Substitutions in a minibinder against a bacterial SRPBCC protein

The target is a bacterial SRPBCC domain-containing protein, and the sequence shown may be just one domain of it. Its site combines the edge of a β-strand with a neighbouring helical surface, partly hydrophobic and partly rich in lysine and arginine.

Target sequence: MFAAIATPKGLDAWWTMHSSGAAQTDAVWQLGFGPEYNWHATITICEPNRAIEWTLTDAMEDWLQTRVGFRLAEAEGVTTVEFYHRGWAEPSKHFCISSYCWATYLRLLKRYVERGEVVSYTARDEA

Starting binder, 70 residues: GFQFDFSLPTSELILKNPDGSPRVRFSIEIDRKNGENIIRFLIQGSTDEDDRILKEFLKQYLAALLRYLQ

At the outset, the binder's third strand pairs with the target's backbone from V81 to W88. Its second strand and its helix lie against the target's helical stretch from C96 to R115. All structures and effects on binding here come from computer modelling, not from measurement. Each mutant is made from, and compared with, the working design, meaning the best binder so far.

1. Q: What does K55→Y do in the binder's helix? A: Predicted binding is greatly reduced. The lysine lies against target R107, despite their like charges, and hydrogen-bonds to the backbone of target A127. Tyrosine engages target Y100 and T104 instead, apparently a poor exchange.

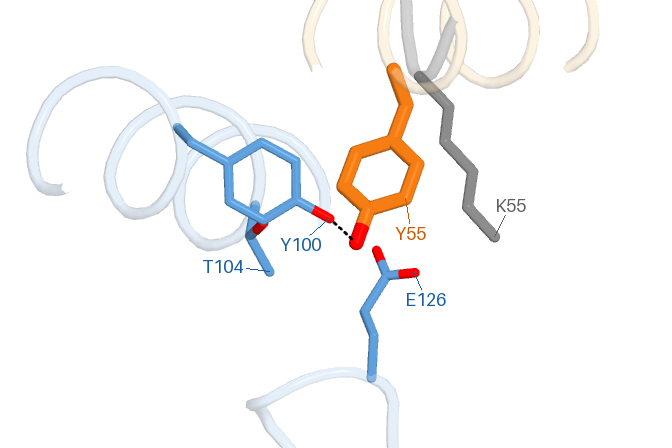
K55→Y near target Y100, T104 and E126, with the old side chain gray, the new one orange and target residues blue. Dashes in these pictures mark polar contacts in a single prediction; the text goes by what most predictions agree on, which may be fewer bonds.

2. Q: How does I43→T fare in the third strand? A: It ranks worse. Threonine keeps the backbone bond to target V81 but loses isoleucine's packing against target L106 and K110. A smaller, more polar side chain probably covers that patch less well.

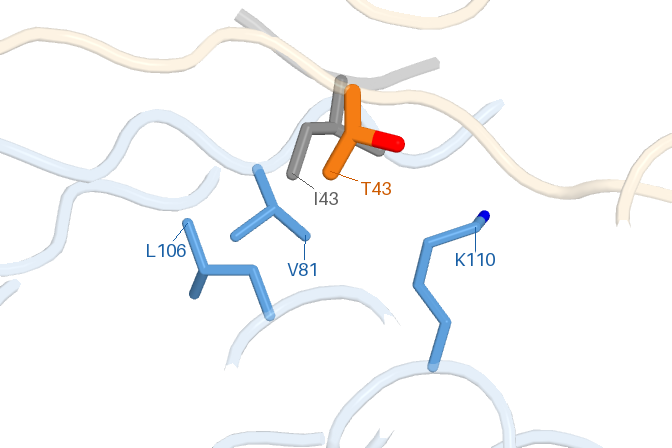
I43→T with target V81, L106 and K110.

3. Q: What follows from I39→Q + K55→F, in the third strand and helix? A: The modelled interface deteriorates sharply. Glutamine adds hydrogen bonds to target F95 and S99, but puts a polar group where isoleucine met aromatic rings. Phenylalanine gives up target R107 and A127 for A103 and T104. Either substitution could be responsible.

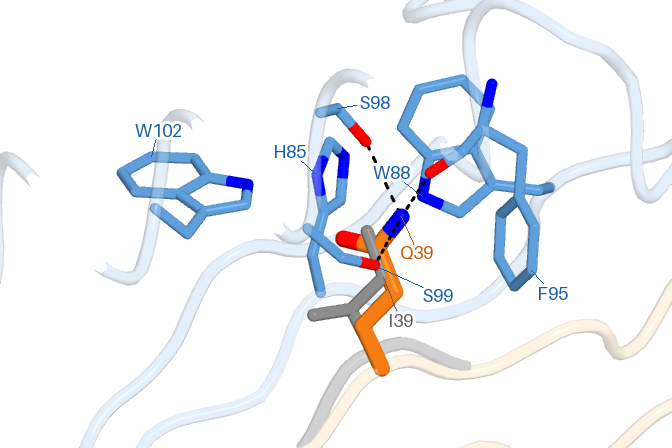
I39→Q with target H85, W88, F95, S98, S99 and W102.

4. Q: What about F26→D + G45→A, in the second strand and the loop before the helix? A: The pair is predicted to destabilize the complex greatly. Aspartate forms a salt bridge with target K110, replacing the ring's packing on K110 and A103. Alanine loses glycine's backbone bond to K110, and nearby backbone bonds to target E114 disappear. The new charge pair seems insufficient to compensate.

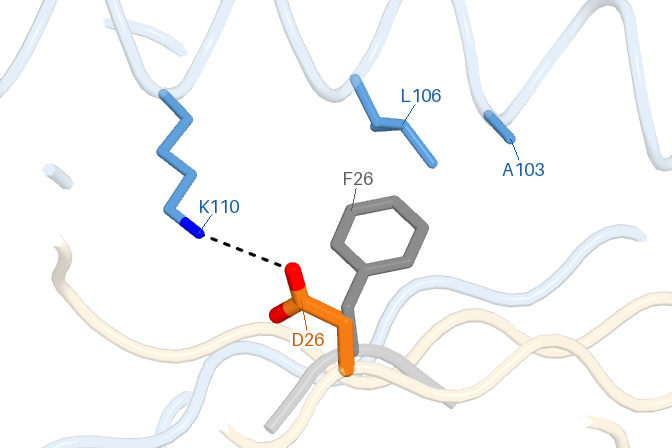
F26→D with target A103, L106 and K110.

5. Q: Where does I30→L + L58→E, in the second strand and helix, rank? A: It ranks worse. Binder residue 30 keeps target C96 and trades S99 for F95. Glutamate retains leucine's neighbours, target A103, T104 and R107, and adds a salt bridge to R107. Partly burying a charge may be costly, though its effect is not isolated here.

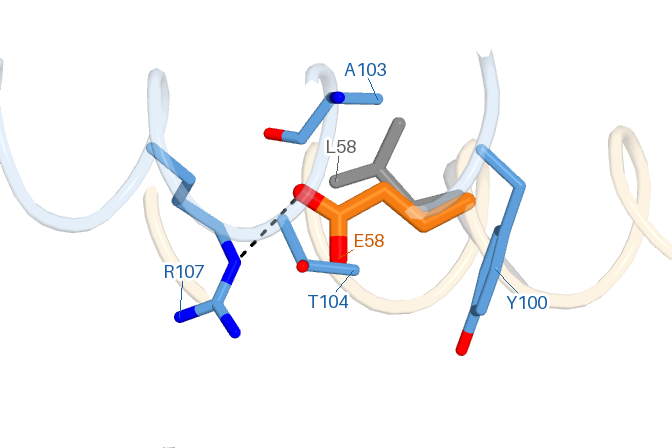
L58→E with target Y100, A103, T104 and R107.

6. Q: What happens with Y61→W in the helix? A: Predicted binding falls steeply. Both rings rest on target S99 and Y100, but only tyrosine hydrogen-bonds to S99. The missing hydroxyl, the extra bulk or both may be to blame.

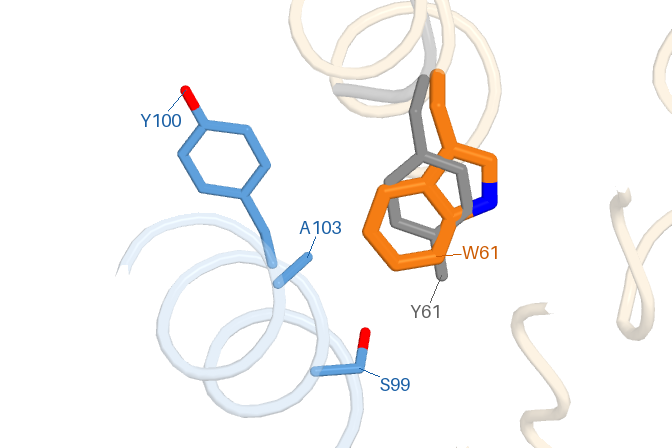
Y61→W with target S99, Y100 and A103.

7. Q: How does the complex respond to E36→Q + G45→P, at opposite ends of the third strand? A: The modelled interface deteriorates greatly. Neutral glutamine loses the salt bridges to target R67 and R86 and only grazes G87. Proline meets target T79 but gives up glycine's bond to K110. Lost charge pairing and a constrained loop are both plausible causes.

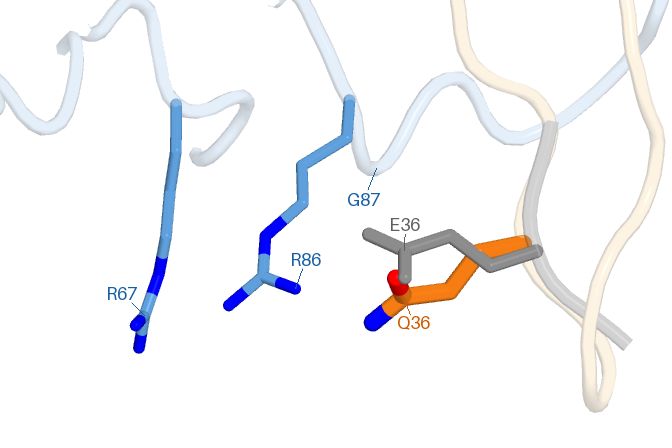
E36→Q with target R67, R86 and G87.

8. Q: What comes of the loop substitutions L8→K + G35→P? A: Predicted binding is improved, and this mutant replaces the starting binder as the working design. Binder residue 8 has no lasting target contact before or after, and proline merely brushes target W88. Backbone bonds to target G87 and W88 pass from binder N37 to E36. Proline may reshape the turn, but the contacts do not establish which substitution helps.

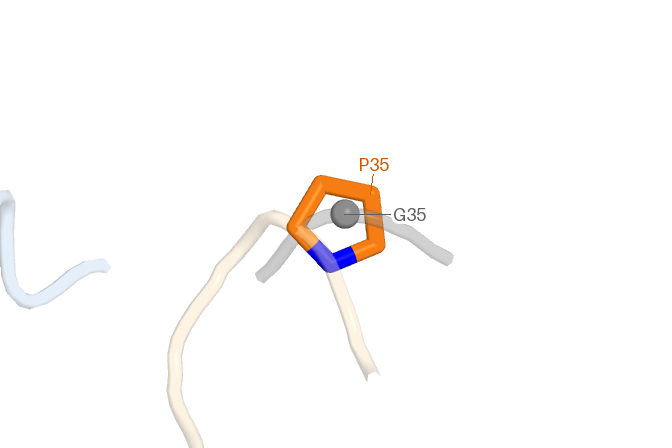
G35→P, with no target residue near enough to draw.

9. Q: What does I38→Y + F41→R do in the third strand? A: Predicted binding is essentially unchanged, so the pair is not kept. Tyrosine replaces packing on target R86 with a hydrogen bond and reaches E82 and Y84. Arginine leaves the hydrophobic patch of target F83, W102, A103 and L106 for the like-charged K110. The binder shifts, with residue 41 pairing with target V81 instead of F83, and this rearrangement may offset the losses.

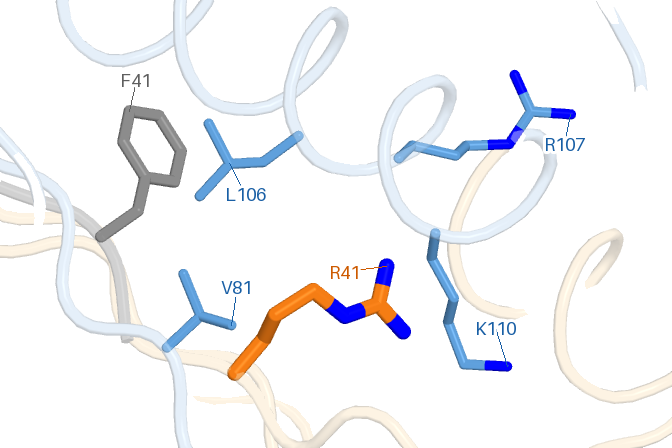
F41→R with target V81, L106, R107 and K110.

10. Q: How does L54→F + L58→S fare in the helix? A: It ranks far worse. Both leucines lie against target R107, and neither replacement does: phenylalanine meets target A103, and serine meets Y100. Losing nonpolar cover along the arginine's long side chain may contribute.

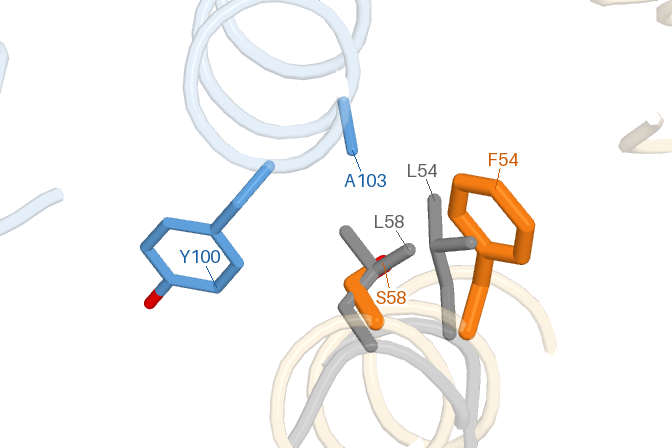
L54→F + L58→S with target Y100 and A103.

11. Q: What follows from I43→V in the third strand? A: It is predicted to stabilize the complex and joins the working design. Valine leaves target L106 and K110 for M1 and V113, and its backbone pairs with target T79 instead of V81. The strand has slid by two residues, so binder I39 now occupies the patch around target F83, and binder P35 pairs with target G87. The gain probably comes from this new alignment, which similarly sized threonine did not produce in the starting binder.

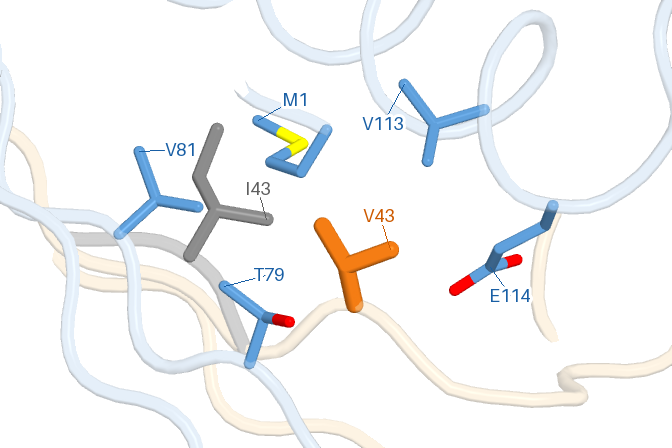
I43→V with target M1, T79, V81, V113 and E114.

12. Q: What about L58→V in the helix? A: Predicted binding stays about level, and leucine is retained. Valine keeps target A103 and exchanges T104 and R107 for Y100, suggesting that a smaller hydrophobic side chain can find comparable packing.

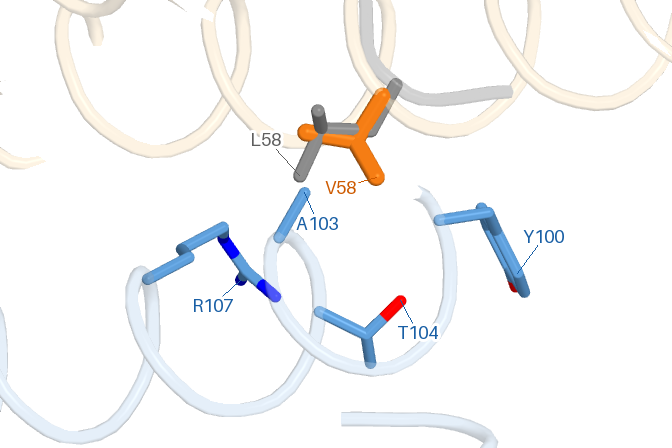
L58→V with target Y100, A103, T104 and R107.

13. Q: Where does Y61→L + L66→I, further along the helix, rank? A: It ranks worse. Leucine still touches target Y100 but cannot make tyrosine's hydrogen bond to S99, while binder residue 66 loses its contact with target I97. Together with mutant 6, this suggests a role for the hydroxyl, although either substitution may contribute here.

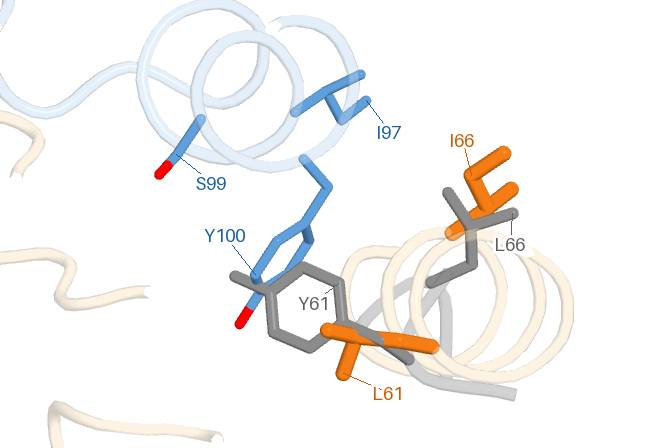
Y61→L + L66→I with target I97, S99 and Y100.

14. Q: What does F26→W do in the second strand? A: The modelled interface is about as good as before, and phenylalanine stays. The larger ring extends beyond target A103 to L106 and R107, while binder L54 loses touch with target K110. Wider contact brings no evident gain.

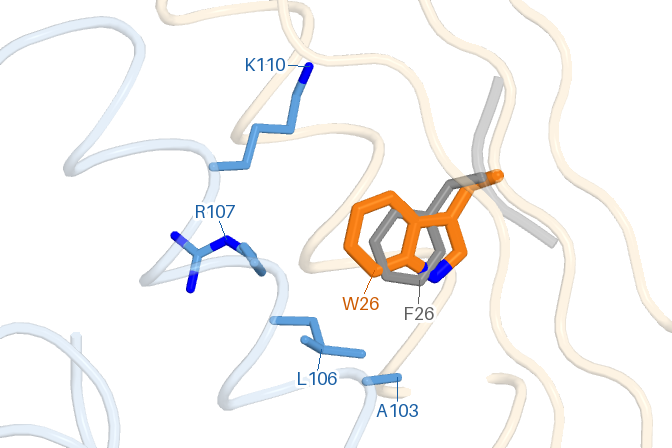
F26→W with target A103, L106, R107 and K110.

15. Q: How does F26→T + I39→V fare in the second and third strands? A: It ranks about the same and is not carried forward. Threonine loses the contact with target A103. Valine keeps target F83 and L106, along with the backbone pairing, but no longer reaches W102 or A103. The remaining packing appears sufficient.

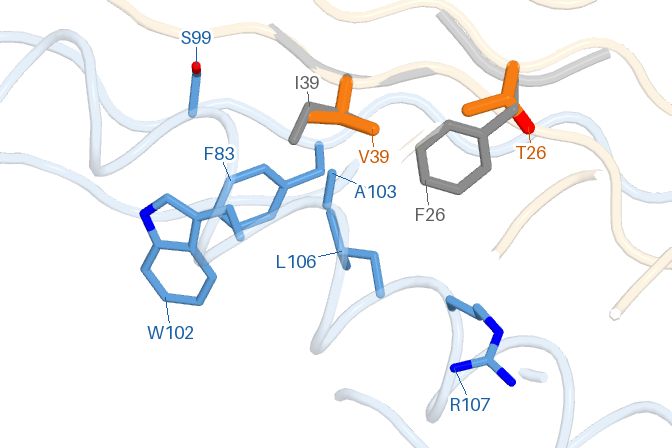
F26→T + I39→V with target F83, S99, W102, A103, L106 and R107.

16. Q: What comes of F26→V + L62→M, in the second strand and helix? A: Predicted binding is roughly unchanged, and the working design stands. Valine lets go of target A103, while methionine rests on target Y100 as leucine does. In this pose, the ring at binder position 26 seems dispensable.

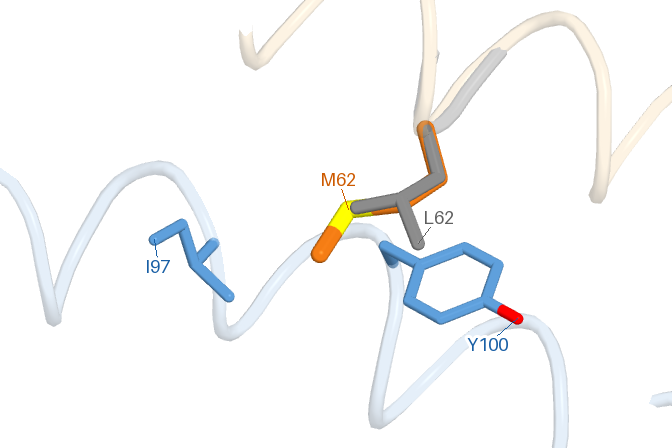
L62→M with target I97 and Y100.

The best design overall is mutant 11, which carries L8→K + G35→P + I43→V. It ranks far better than the starting binder, and its interface is predicted with confidence.

Final sequence: GFQFDFSKPTSELILKNPDGSPRVRFSIEIDRKNPENIIRFLVQGSTDEDDRILKEFLKQYLAALLRYLQ

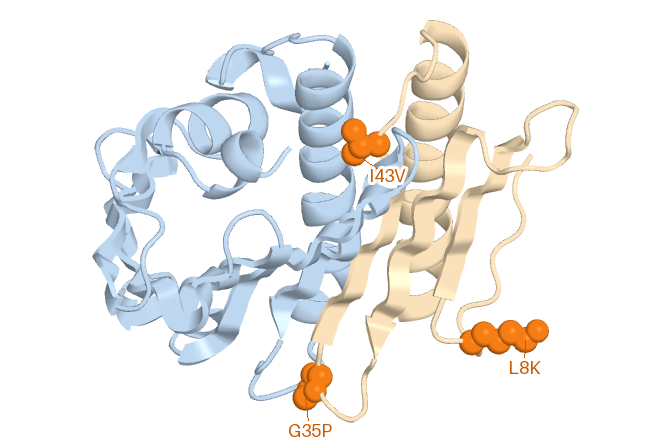
The whole final complex, with the target pale blue, the binder pale orange and side chains that differ from the start as orange spheres.

What does this target want from a binder? The predictions favor a strand that pairs with the target's edge from T79 to G87 and turns hydrophobic side chains toward the helical surface. Binder I39 and F41 cover target F83, V81 and L106, while binder V43 reaches target V113. Valine also appears adequate at position 39. Binder P35 leads into this strand, though its benefit is seen only together with K8. On the strand's other face, binder E36 and R40 complement target R86 and E82.

Along the binder's helix, the predictions favor leucine at 54, leucine or valine at 58, lysine rather than an aromatic ring at 55, and tyrosine at 61 to hydrogen-bond with target S99. Binder D48 and D51 pair with target arginines, although neither is varied. Position 26 accepts several uncharged side chains in the final pose.

The predictions argue against threonine at binder position 43 and tryptophan at 61. With less certainty, because the substitutions come in pairs, they also discourage polar residues at 39 or 58, aspartate at 26, neutralizing E36 and replacing G45. Most of these warnings come from before the strand slides, so each should be weighed against the neighbours a residue has in the pose at hand.